# Substitutions in a minibinder against an MmcQ/YjbR family protein

The target was an MmcQ/YjbR family DNA-binding protein from Alphaproteobacteria.

Target sequence: MTRSEFDAWCAVLPAATHVIQWGGASVWKVGGKIFAICSSWDAGAGERISFKCSDLSYALLVQQDGFAPAPYLARAKWVQMQTSDALGDDDLRSYLAAAHNLVAATLPKRLRAQLRLDAGA

Starting binder sequence: MSYKEELIELLKRIIDESDDDSVLVAAALMIGPVKMGNIIVLESFLDYAERQGDTEPTELYERVKKVVEEYKAQ

Predicted structure:
């Protein structure tokens, strides 16, 4: 999945908002909270996708080839996709949607209702 | 300790101490640009935060602001 395809998918998630920040990072938020990023990070490699995980997803993904804890974010259970072929695009879309749901669930109930986030839950 | 080293230590301390994922992610994304000497990314962070009226994470914002002001005063 390219950065353009990543942005296109995150854009269709409910109430998702986008900023370019941190020296060119594509940063995706729901309710002001970050759920996914595409950036070169400090590795100097091409752009890499990182996203928030559940405890289970984090434990599973960091054991797979082509994944690592996102730099400095292991405690927060973020993973970074090290290669573009570490997941099929449909699986990656599912993990990005799950990241969005995880973060949306942490928002105050009033904000979730205003953003219509309970309709898909 | 150099200006860059002091800021990197600050960012790492914020990462170790914060329970807020947005703070952790912001700090993590800034370490690479700081290592490269790219003060412009710090200025972009401040400008964005002020234009949006959202200076959260407040601790990170204030510490970056101080660093940028000290750099410009040289």
């Amino acid at each position: 999945m390219t950065r353009s395809e990543f942005d296109a998918w995150c854009a269709v998630l409910p109430a998702a908002t986008h900023v370019i920040q941190w020296g060119g990072a594509s940063v995706w938020k729901v309710g002001g909270k970050i759920f996914a990023i595409c950036s070169s990070w400090d590795a100097g490699a091409g752009e890499r996708i990182s996203f928030k995980c559940s405890d289970l997803s984090y434990a599973l993904l960091v054991q797979q080839d082509g994944f690592a804890p996102a730099p400095y974010l292991a405690r927060a259970k973020w993973v970074q996709m090290q290669t573009s072929d570490a997941l099929g695009d449909d699986d990656l879309r599912s993990y990005l949607a799950a990241a969005h749901n995880l973060v949306a669930a942490t928002l105050p109930k009033r904000l979730r209702a205003q953003l219509r986030l309970d309709a898909g839950a | 300790m150099s200006y860059k080293e002091e800021l990197i230590e600050l960012l790492k301390r914020i990462i170790d101490e914060s329970d807020d994922d947005s703070v952790l992610v912001a700090a993590a994304l800034m370490i690479g640009p700081v290592k490269m000497g790219n003060i412009i990314v710090l200025e972009s962070f401040l400008d964005y935060a002020e234009r949006q009226g959202d200076t959260e994470p407040t601790e990170l914002y204030e510490r970056v602001k101080k660093v940028v002001e000290e750099y410009k005063a040289q």

All structures and binding changes were computed rather than measured, with each variant judged by how a structure prediction model scored its interface.

## 1. Val25Ala/Phe45Val

Val25Ala/Phe45Val scored about level with the starting design, which remained the reference. Binder Val25 had nestled among target Ile34, Ile37, Leu73 and Trp78, whereas alanine only grazed this pocket. Phe45Val removed a marginal contact with target Trp22. New packing between binder Leu29 and target Ala25 may have offset these losses.

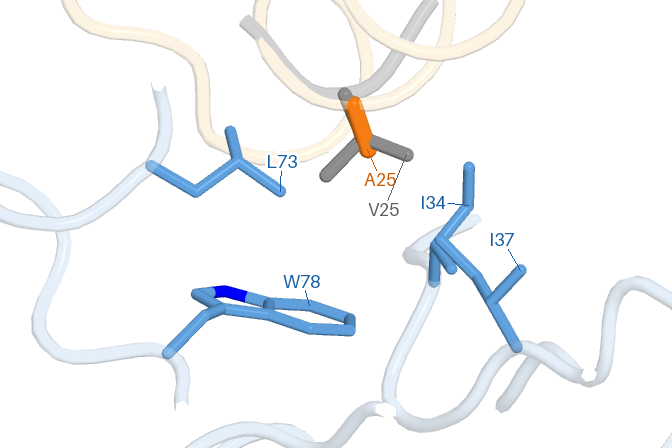
Val25Ala with target Ile34, Ile37, Leu73 and Trp78, showing the old side chain in gray, the new one in orange and target residues in blue. In every panel, a dashed line is a polar contact in that particular model; a bond that most other predictions lack is treated as absent in the text.

## 2. Glu17Gln/Ser18Tyr/Ile31Phe/Phe45Leu

Glu17Gln/Ser18Tyr/Ile31Phe/Phe45Leu was inferior by the score, and the binder could not be placed reliably. In the reference, binder Ser18 made a backbone hydrogen bond to target Arg75, and binder Ile31 lay against target Tyr72. Aromatic rings may have crowded either site, although no substitution could be blamed individually.

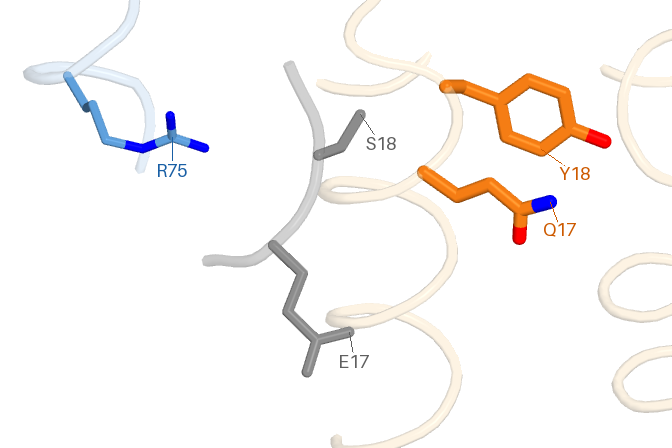
Ser18Tyr and Glu17Gln overlaid on the reference pose, with target Arg75.

## 3. Ile15Arg/Ser18Gln/Asp21Trp/Tyr48Leu

Ile15Arg/Ser18Gln/Asp21Trp/Tyr48Leu was disfavored by the calculation. Asp21Trp removed the carboxylate that had paired with target Lys52, and Ile15Arg put a positive charge near target Arg75. Both changes plausibly suited this basic surface poorly, but the model was too uncertain to reveal the new contacts.

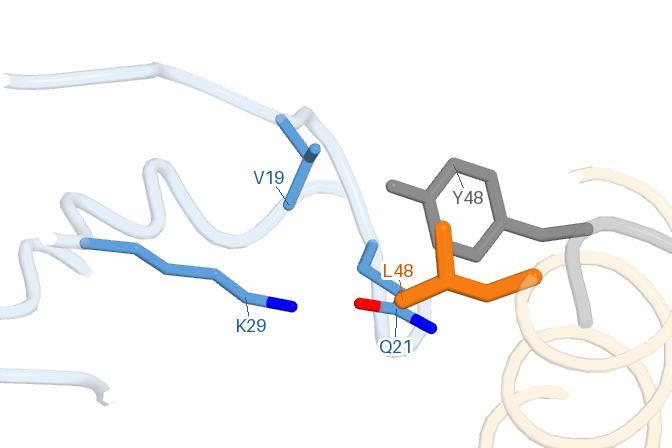
Tyr48Leu overlaid on the reference pose, with target Val19, Gln21 and Lys29.

## 4. Glu17Lys

Glu17Lys was computed to be neutral and was not retained. Both glutamate and lysine made only glancing contact with target Arg75. Tolerance of a charge reversal suggested that this binder side chain contributed little to the interface.

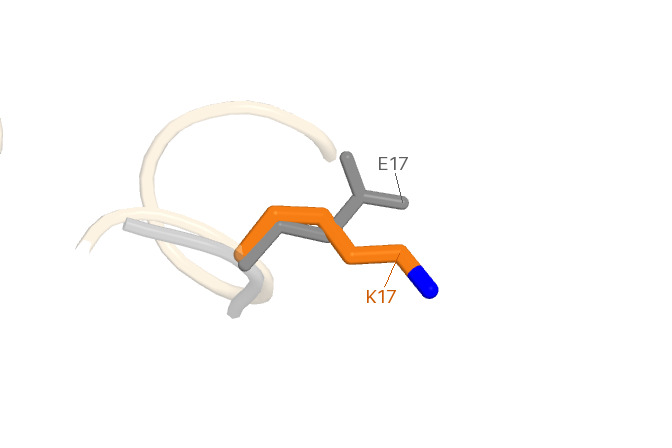
Glu17Lys, with no target residue near enough to be drawn.

## 5. Ser18Glu/Leu29Lys

With Ser18Glu/Leu29Lys, the modelled interface deteriorated and no dependable binding mode emerged. Binder Leu29 had rested against target Trp22, Ile37 and Trp41. Burying a lysine charge among these largely nonpolar groups would probably be costly, though the loop substitution Ser18Glu may also have contributed.

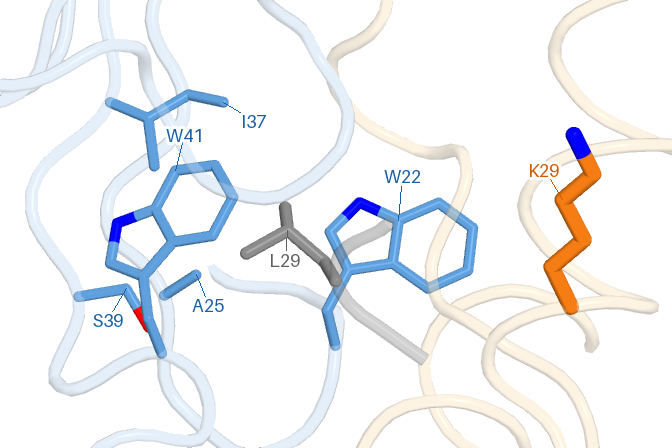
Leu29Lys overlaid on the reference pose, with target Trp22, Ala25, Ile37, Ser39 and Trp41.

## 6. Ile15Tyr/Ser18Glu/Ile31Lys/Tyr48Leu

Ile15Tyr/Ser18Glu/Ile31Lys/Tyr48Leu was computed to be unfavorable. Binder Ile15 and Ile31 had both supplied aliphatic surface to target Tyr72. Making one bulkier and the other charged may have disrupted packing around that ring, but the variant's uncertain placement left this unconfirmed.

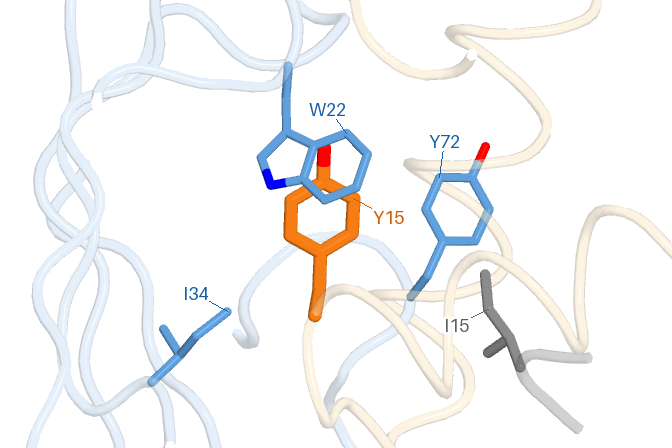
Ile15Tyr overlaid on the reference pose, with target Trp22, Ile34 and Tyr72.

## 7. Val25Trp/Met30Lys

Val25Trp/Met30Lys was inferior to the reference by the score and yielded no trustworthy complex. Tryptophan may have been too large for the pocket formed by target Ile34, Ile37, Leu73 and Trp78. Met30Lys offered another explanation, since it replaced a nonpolar partner of target Trp22 with a charged one.

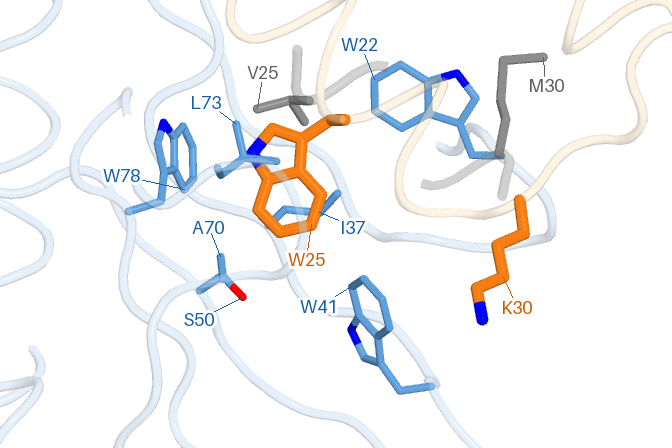
Val25Trp and Met30Lys with target Trp22, Ile37, Trp41, Ser50, Ala70, Leu73 and Trp78.

## 8. Leu29His

Leu29His was superior by the score and became the reference. Histidine kept leucine's packing against target Trp22 and Trp41, gave up that against Ile37, and added a hydrogen bond to target Ser39. The imidazole probably suited this mixed site because it offered a flat face to the tryptophans and a polar edge to the hydroxyl. As the only substitution, it could be credited with the gain.

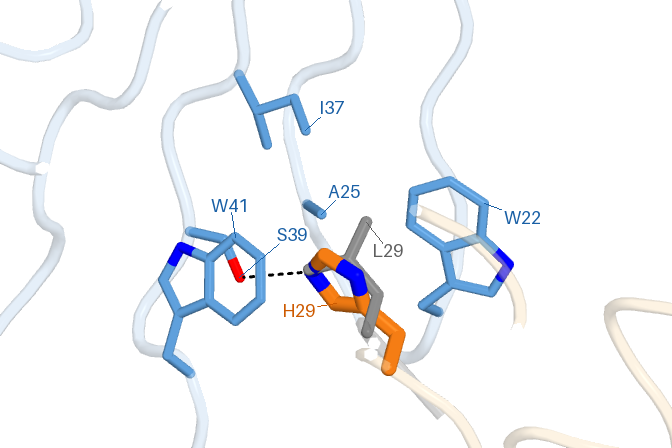
Leu29His with target Trp22, Ala25, Ile37, Ser39 and Trp41.

## 9. Ile15Val/Ser18Asp/Leu24Glu/Tyr48Arg

Ile15Val/Ser18Asp/Leu24Glu/Tyr48Arg was strongly disfavored by the calculation relative to the new reference. Charges replaced binder Ser18 and Leu24, both near target Arg75, and binder Tyr48, which had leaned on target Val19 and Gln21. Placing acids near an arginine was evidently not sufficient, but without a reliable complex the cause of the loss remained unclear.

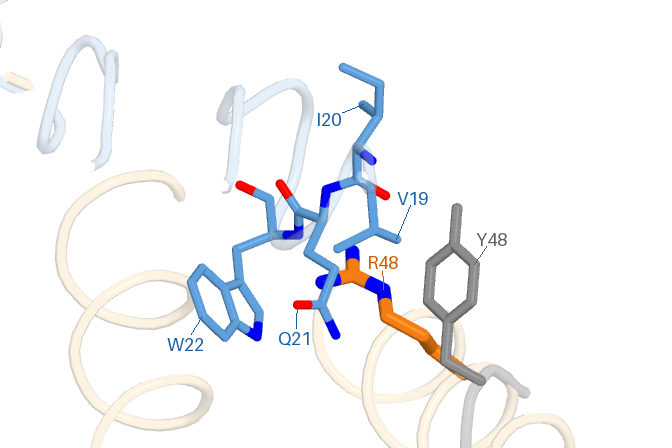
Tyr48Arg overlaid on the reference pose, with target Val19, Ile20, Gln21 and Trp22.

## 10. Lys12Glu/Pro33Gln

Lys12Glu/Pro33Gln left the score essentially unchanged and was not carried forward. Unlike the lysine, binder Glu12 packed against target Tyr72 and hydrogen-bonded to it. Binder Pro33 had only brushed target Asp42, whereas glutamine bonded to the backbone of target Ser40. Binder Met36 also gained packing with target Asp42 and Ala43. Loss of the backbone hydrogen bond between binder Asp16 and target Arg75 may have cancelled these additions.

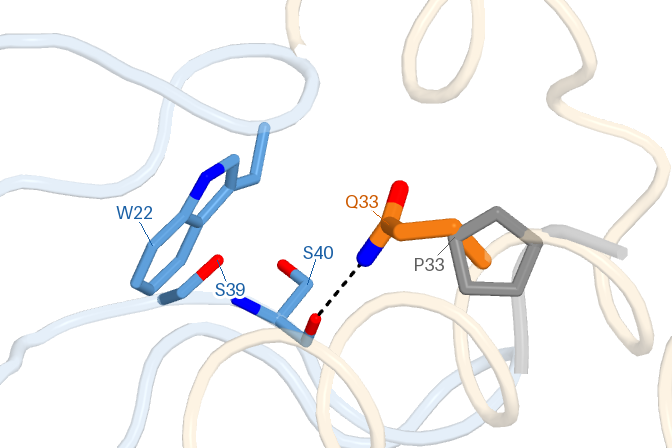
Pro33Gln with target Trp22, Ser39 and Ser40, the reference binder overlaid on the variant's pose.

## 11. Ser22Leu/His29Leu/Ile31Phe/Ser44Met

Ser22Leu/His29Leu/Ile31Phe/Ser44Met was far inferior by the score, and its placement was uncertain. Reverting binder His29 removed the hydrogen-bond partner of target Ser39. Leucine had been accommodated there in the starting design, however, so the added bulk facing target Ile34, Tyr72 or Trp22 probably contributed as well.

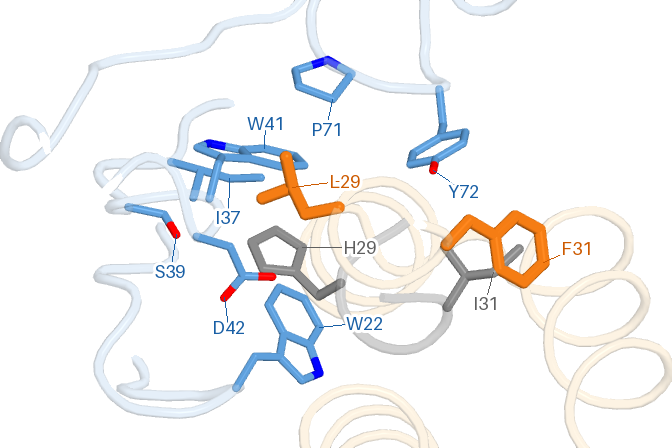
His29Leu and Ile31Phe overlaid on the reference pose, with target Trp22, Ile37, Ser39, Trp41, Asp42, Pro71 and Tyr72.

## 12. Asp21Gln/Ala28Met/His29Val/Pro33Arg

With Asp21Gln/Ala28Met/His29Val/Pro33Arg, the modelled interface deteriorated sharply, leaving no interpretable contacts. Glutamine could not reproduce the salt bridge from binder Asp21 to target Lys52, nor valine the hydrogen bond to target Ser39. Methionine may also have overfilled the space that binder Ala28 occupied beside target Trp41, Tyr72 and Leu73.

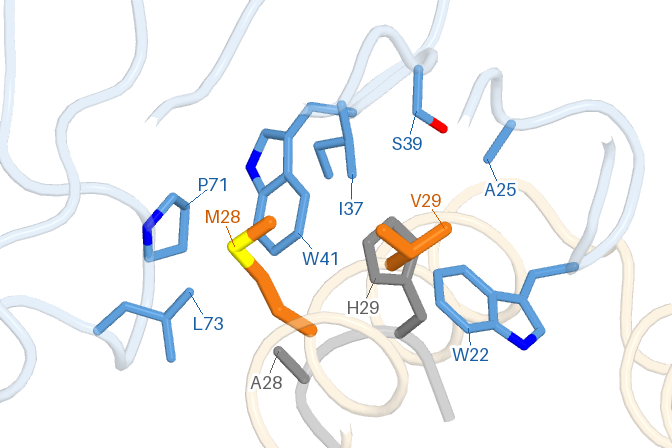
Ala28Met and His29Val with target Trp22, Ala25, Ile37, Ser39, Trp41, Pro71 and Leu73.

## 13. Ile15Ser/Val25Phe/Ala26Gly/His29Phe

Ile15Ser/Val25Phe/Ala26Gly/His29Phe was computed to be highly unfavorable and gave no well-defined complex. Serine and glycine removed nonpolar surface that had met target Tyr72 and Trp22, respectively, and glycine also tends to destabilize helices. Phenylalanine may have been oversized at binder position 25, and at position 29 it preserved a ring but offered no polar atom to target Ser39.

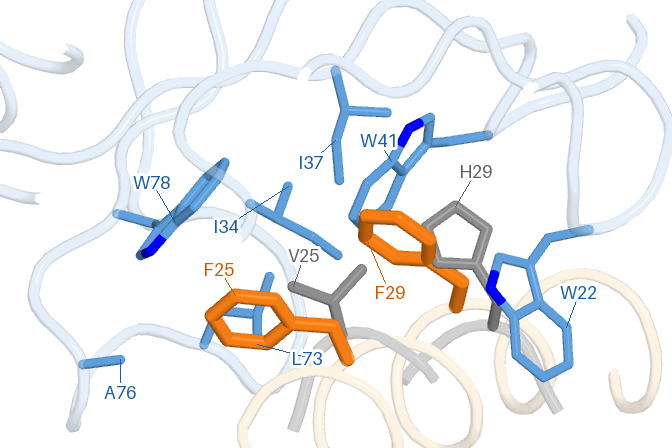
His29Phe and Val25Phe with target Trp22, Ile34, Ile37, Trp41, Leu73, Ala76 and Trp78.

## 14. Lys12Glu/Asp21Glu

Lys12Glu/Asp21Glu was disfavored by the calculation, and the binder's position was unresolved. Binder Asp21 had formed a salt bridge with target Lys52 and a hydrogen bond to target Trp78. Because Lys12Glu had been tolerated in variant 10, Asp21Glu was the likelier cause. Glutamate conserved the charge, but its extra methylene may have misaligned the carboxylate.

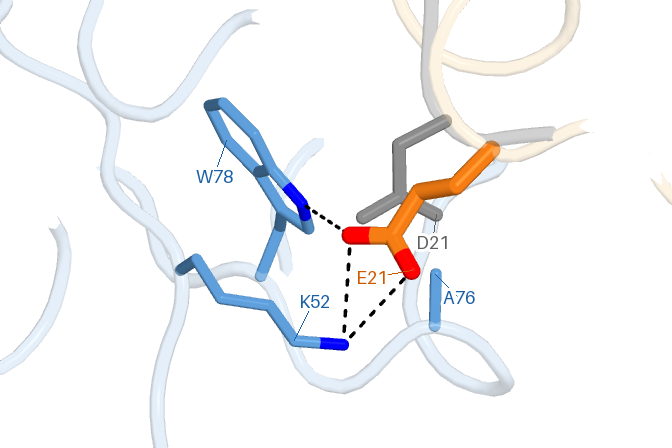
Asp21Glu with target Lys52, Ala76 and Trp78.

## 15. Ile15Val/Ser22Asp/Val25Leu/Tyr48Asn

With Ile15Val/Ser22Asp/Val25Leu/Tyr48Asn, the modelled interface improved, and all four substitutions entered the reference. Binder Asp22 kept serine's contact with target Ile34, hydrogen-bonded to that residue's backbone and packed against target Lys33, which also gained a salt bridge with binder Asp20. Binder Leu25 lost valine's contact with target Ile37 but reached Trp22 and Trp41 while retaining Ile34, Leu73 and Trp78.

Binder Val15 preserved the contacts with target Tyr72 and Arg75, whereas binder Asn48 gave up tyrosine's packing and only skimmed target Ile20 and Gln21. The contacts therefore pointed to Ser22Asp and Val25Leu as likely contributors, although neither was tested alone.

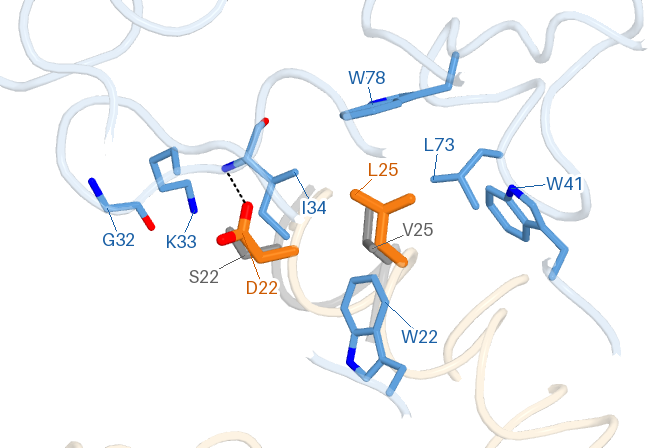
Val25Leu and Ser22Asp with target Trp22, Gly32, Lys33, Ile34, Trp41, Leu73 and Trp78.

## 16. Asp21Leu/Asn48Val

Asp21Leu/Asn48Val was markedly inferior to the updated reference by the score, with no credible binding mode. Leucine resembles aspartate in shape but could supply neither the salt bridge to target Lys52 nor the hydrogen bond to target Trp78. Since binder Asn48 had been peripheral, loss of the carboxylate was the more plausible explanation.

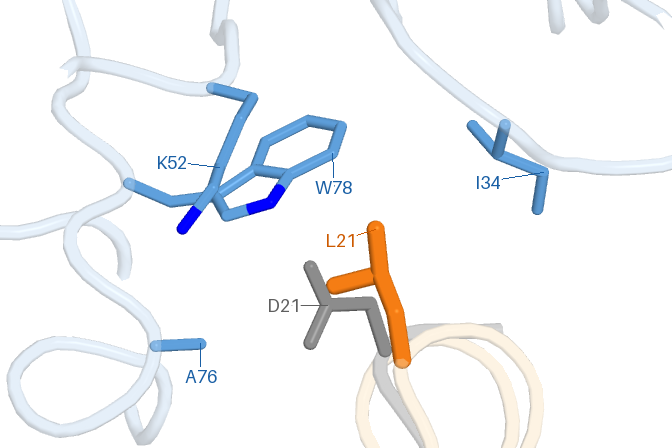
Asp21Leu with target Ile34, Lys52, Ala76 and Trp78.

## 17. Ile14Tyr/His29Val

Ile14Tyr/His29Val was heavily disfavored by the calculation. Binder Val29 still met target Trp22 and Trp41, but the hydrogen bond to target Ser39 disappeared. Binder Asp19, Asp21 and Leu25 also lost interactions with target Arg75, Trp78 and Trp22, respectively. New contacts from binder Ala28 to target Leu73 and from binder Ser44 to the target Trp22 backbone did not compensate. Neither residue at binder position 14 steadily engaged the target, which implicated His29Val without excluding an indirect effect of the tyrosine.

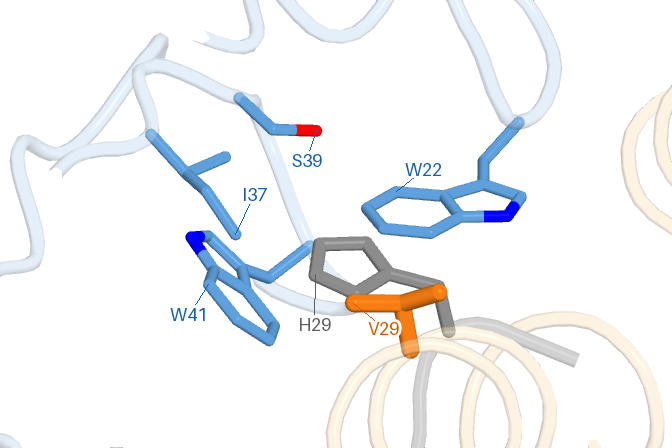
His29Val with target Trp22, Ile37, Ser39 and Trp41.

## 18. Ile14Thr/Ser18Gln/Leu24Gln/His29Leu

Ile14Thr/Ser18Gln/Leu24Gln/His29Leu was computed to be very unfavorable, and its geometry was unreliable. It again removed the partner of target Ser39, while replacing a leucine that had rested on target Leu73 and altering the loop beside target Arg75. The effects could not be separated, but the result was consistent with the earlier replacements of binder His29.

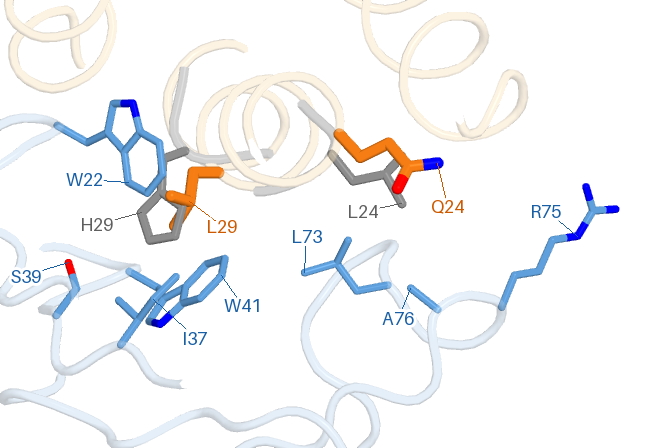
His29Leu and Leu24Gln overlaid on the reference pose, with target Trp22, Ile37, Ser39, Trp41, Leu73, Arg75 and Ala76.

## 19. Tyr3Ala/Val15Ile

Tyr3Ala/Val15Ile was far superior by the score and became the reference. The restored binder Ile15 contacted target Tyr72 and Arg75 as valine had, and binder position 3 made no persistent contact before or after. Elsewhere, binder Ser44 gained packing against target Trp22 and hydrogen bonds to the backbone of target Trp22 and Gly23. The binder may have settled slightly differently, but contacts at the substituted positions did not explain the large gain.

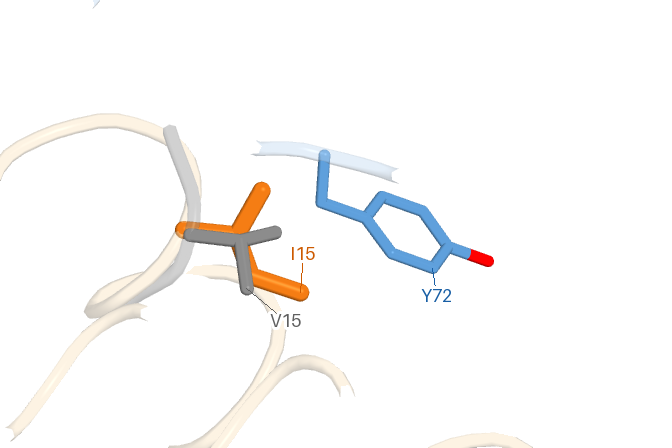
Val15Ile with target Tyr72.

## The resulting design and the target's preferences

Variant 19 was the best design overall, far superior to the start by the score and with a confidently predicted interface. Its net substitutions were Tyr3Ala/Ser22Asp/Val25Leu/Leu29His/Tyr48Asn.

Final binder sequence: MSAKEELIELLKRIIDESDDDDVLLAAAHMIGPVKMGNIIVLESFLDNAERQGDTEPTELYERVKKVVEEYKAQ

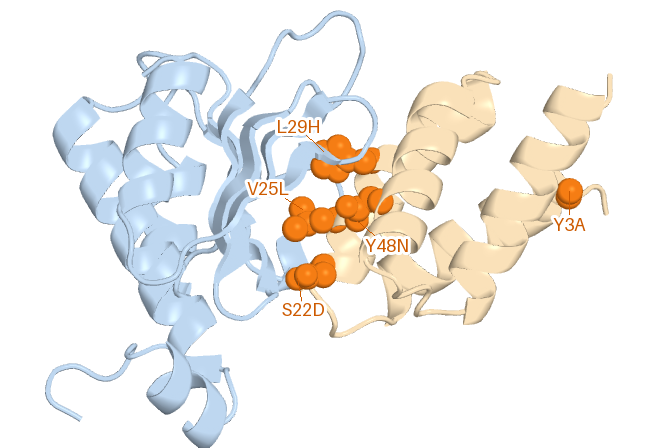
The final complex, with the target in pale blue, the binder in pale orange and side chains that differ from the start as orange spheres.

The predictions favored an interface centered on the binder's second helix. Position 25 suited an aliphatic residue, with leucine spanning target Trp22, Ile34, Trp41, Leu73 and Trp78, and small alanines remained at binder positions 26 and 28. The best-supported preference was histidine at position 29, which combined tryptophan packing with a hydrogen bond to target Ser39. Around this center, binder Ile15 and Ile31 covered target Tyr72, binder Leu24 met target Leu73, and binder Val41 and Ser44 engaged target Trp22.

The calculation also favored an acidic stretch leading into that helix. Binder Asp19, Asp20 and Asp21 paired with target Arg75, Lys33 and Lys52, respectively, while binder Asp22 bonded to the target Ile34 backbone. Binder positions 15, 16 and 18 further held target Arg75 through backbone hydrogen bonds.

Variants were disfavored when they replaced binder Ser18, Asp21 or His29, put an aromatic ring at position 25, or put aromatic or basic residues at positions 15 or 31. These changes always came with other substitutions, so each is a likely rather than an established liability. Overall, the predictions favored moderately sized nonpolar side chains and precisely placed polar groups over added bulk.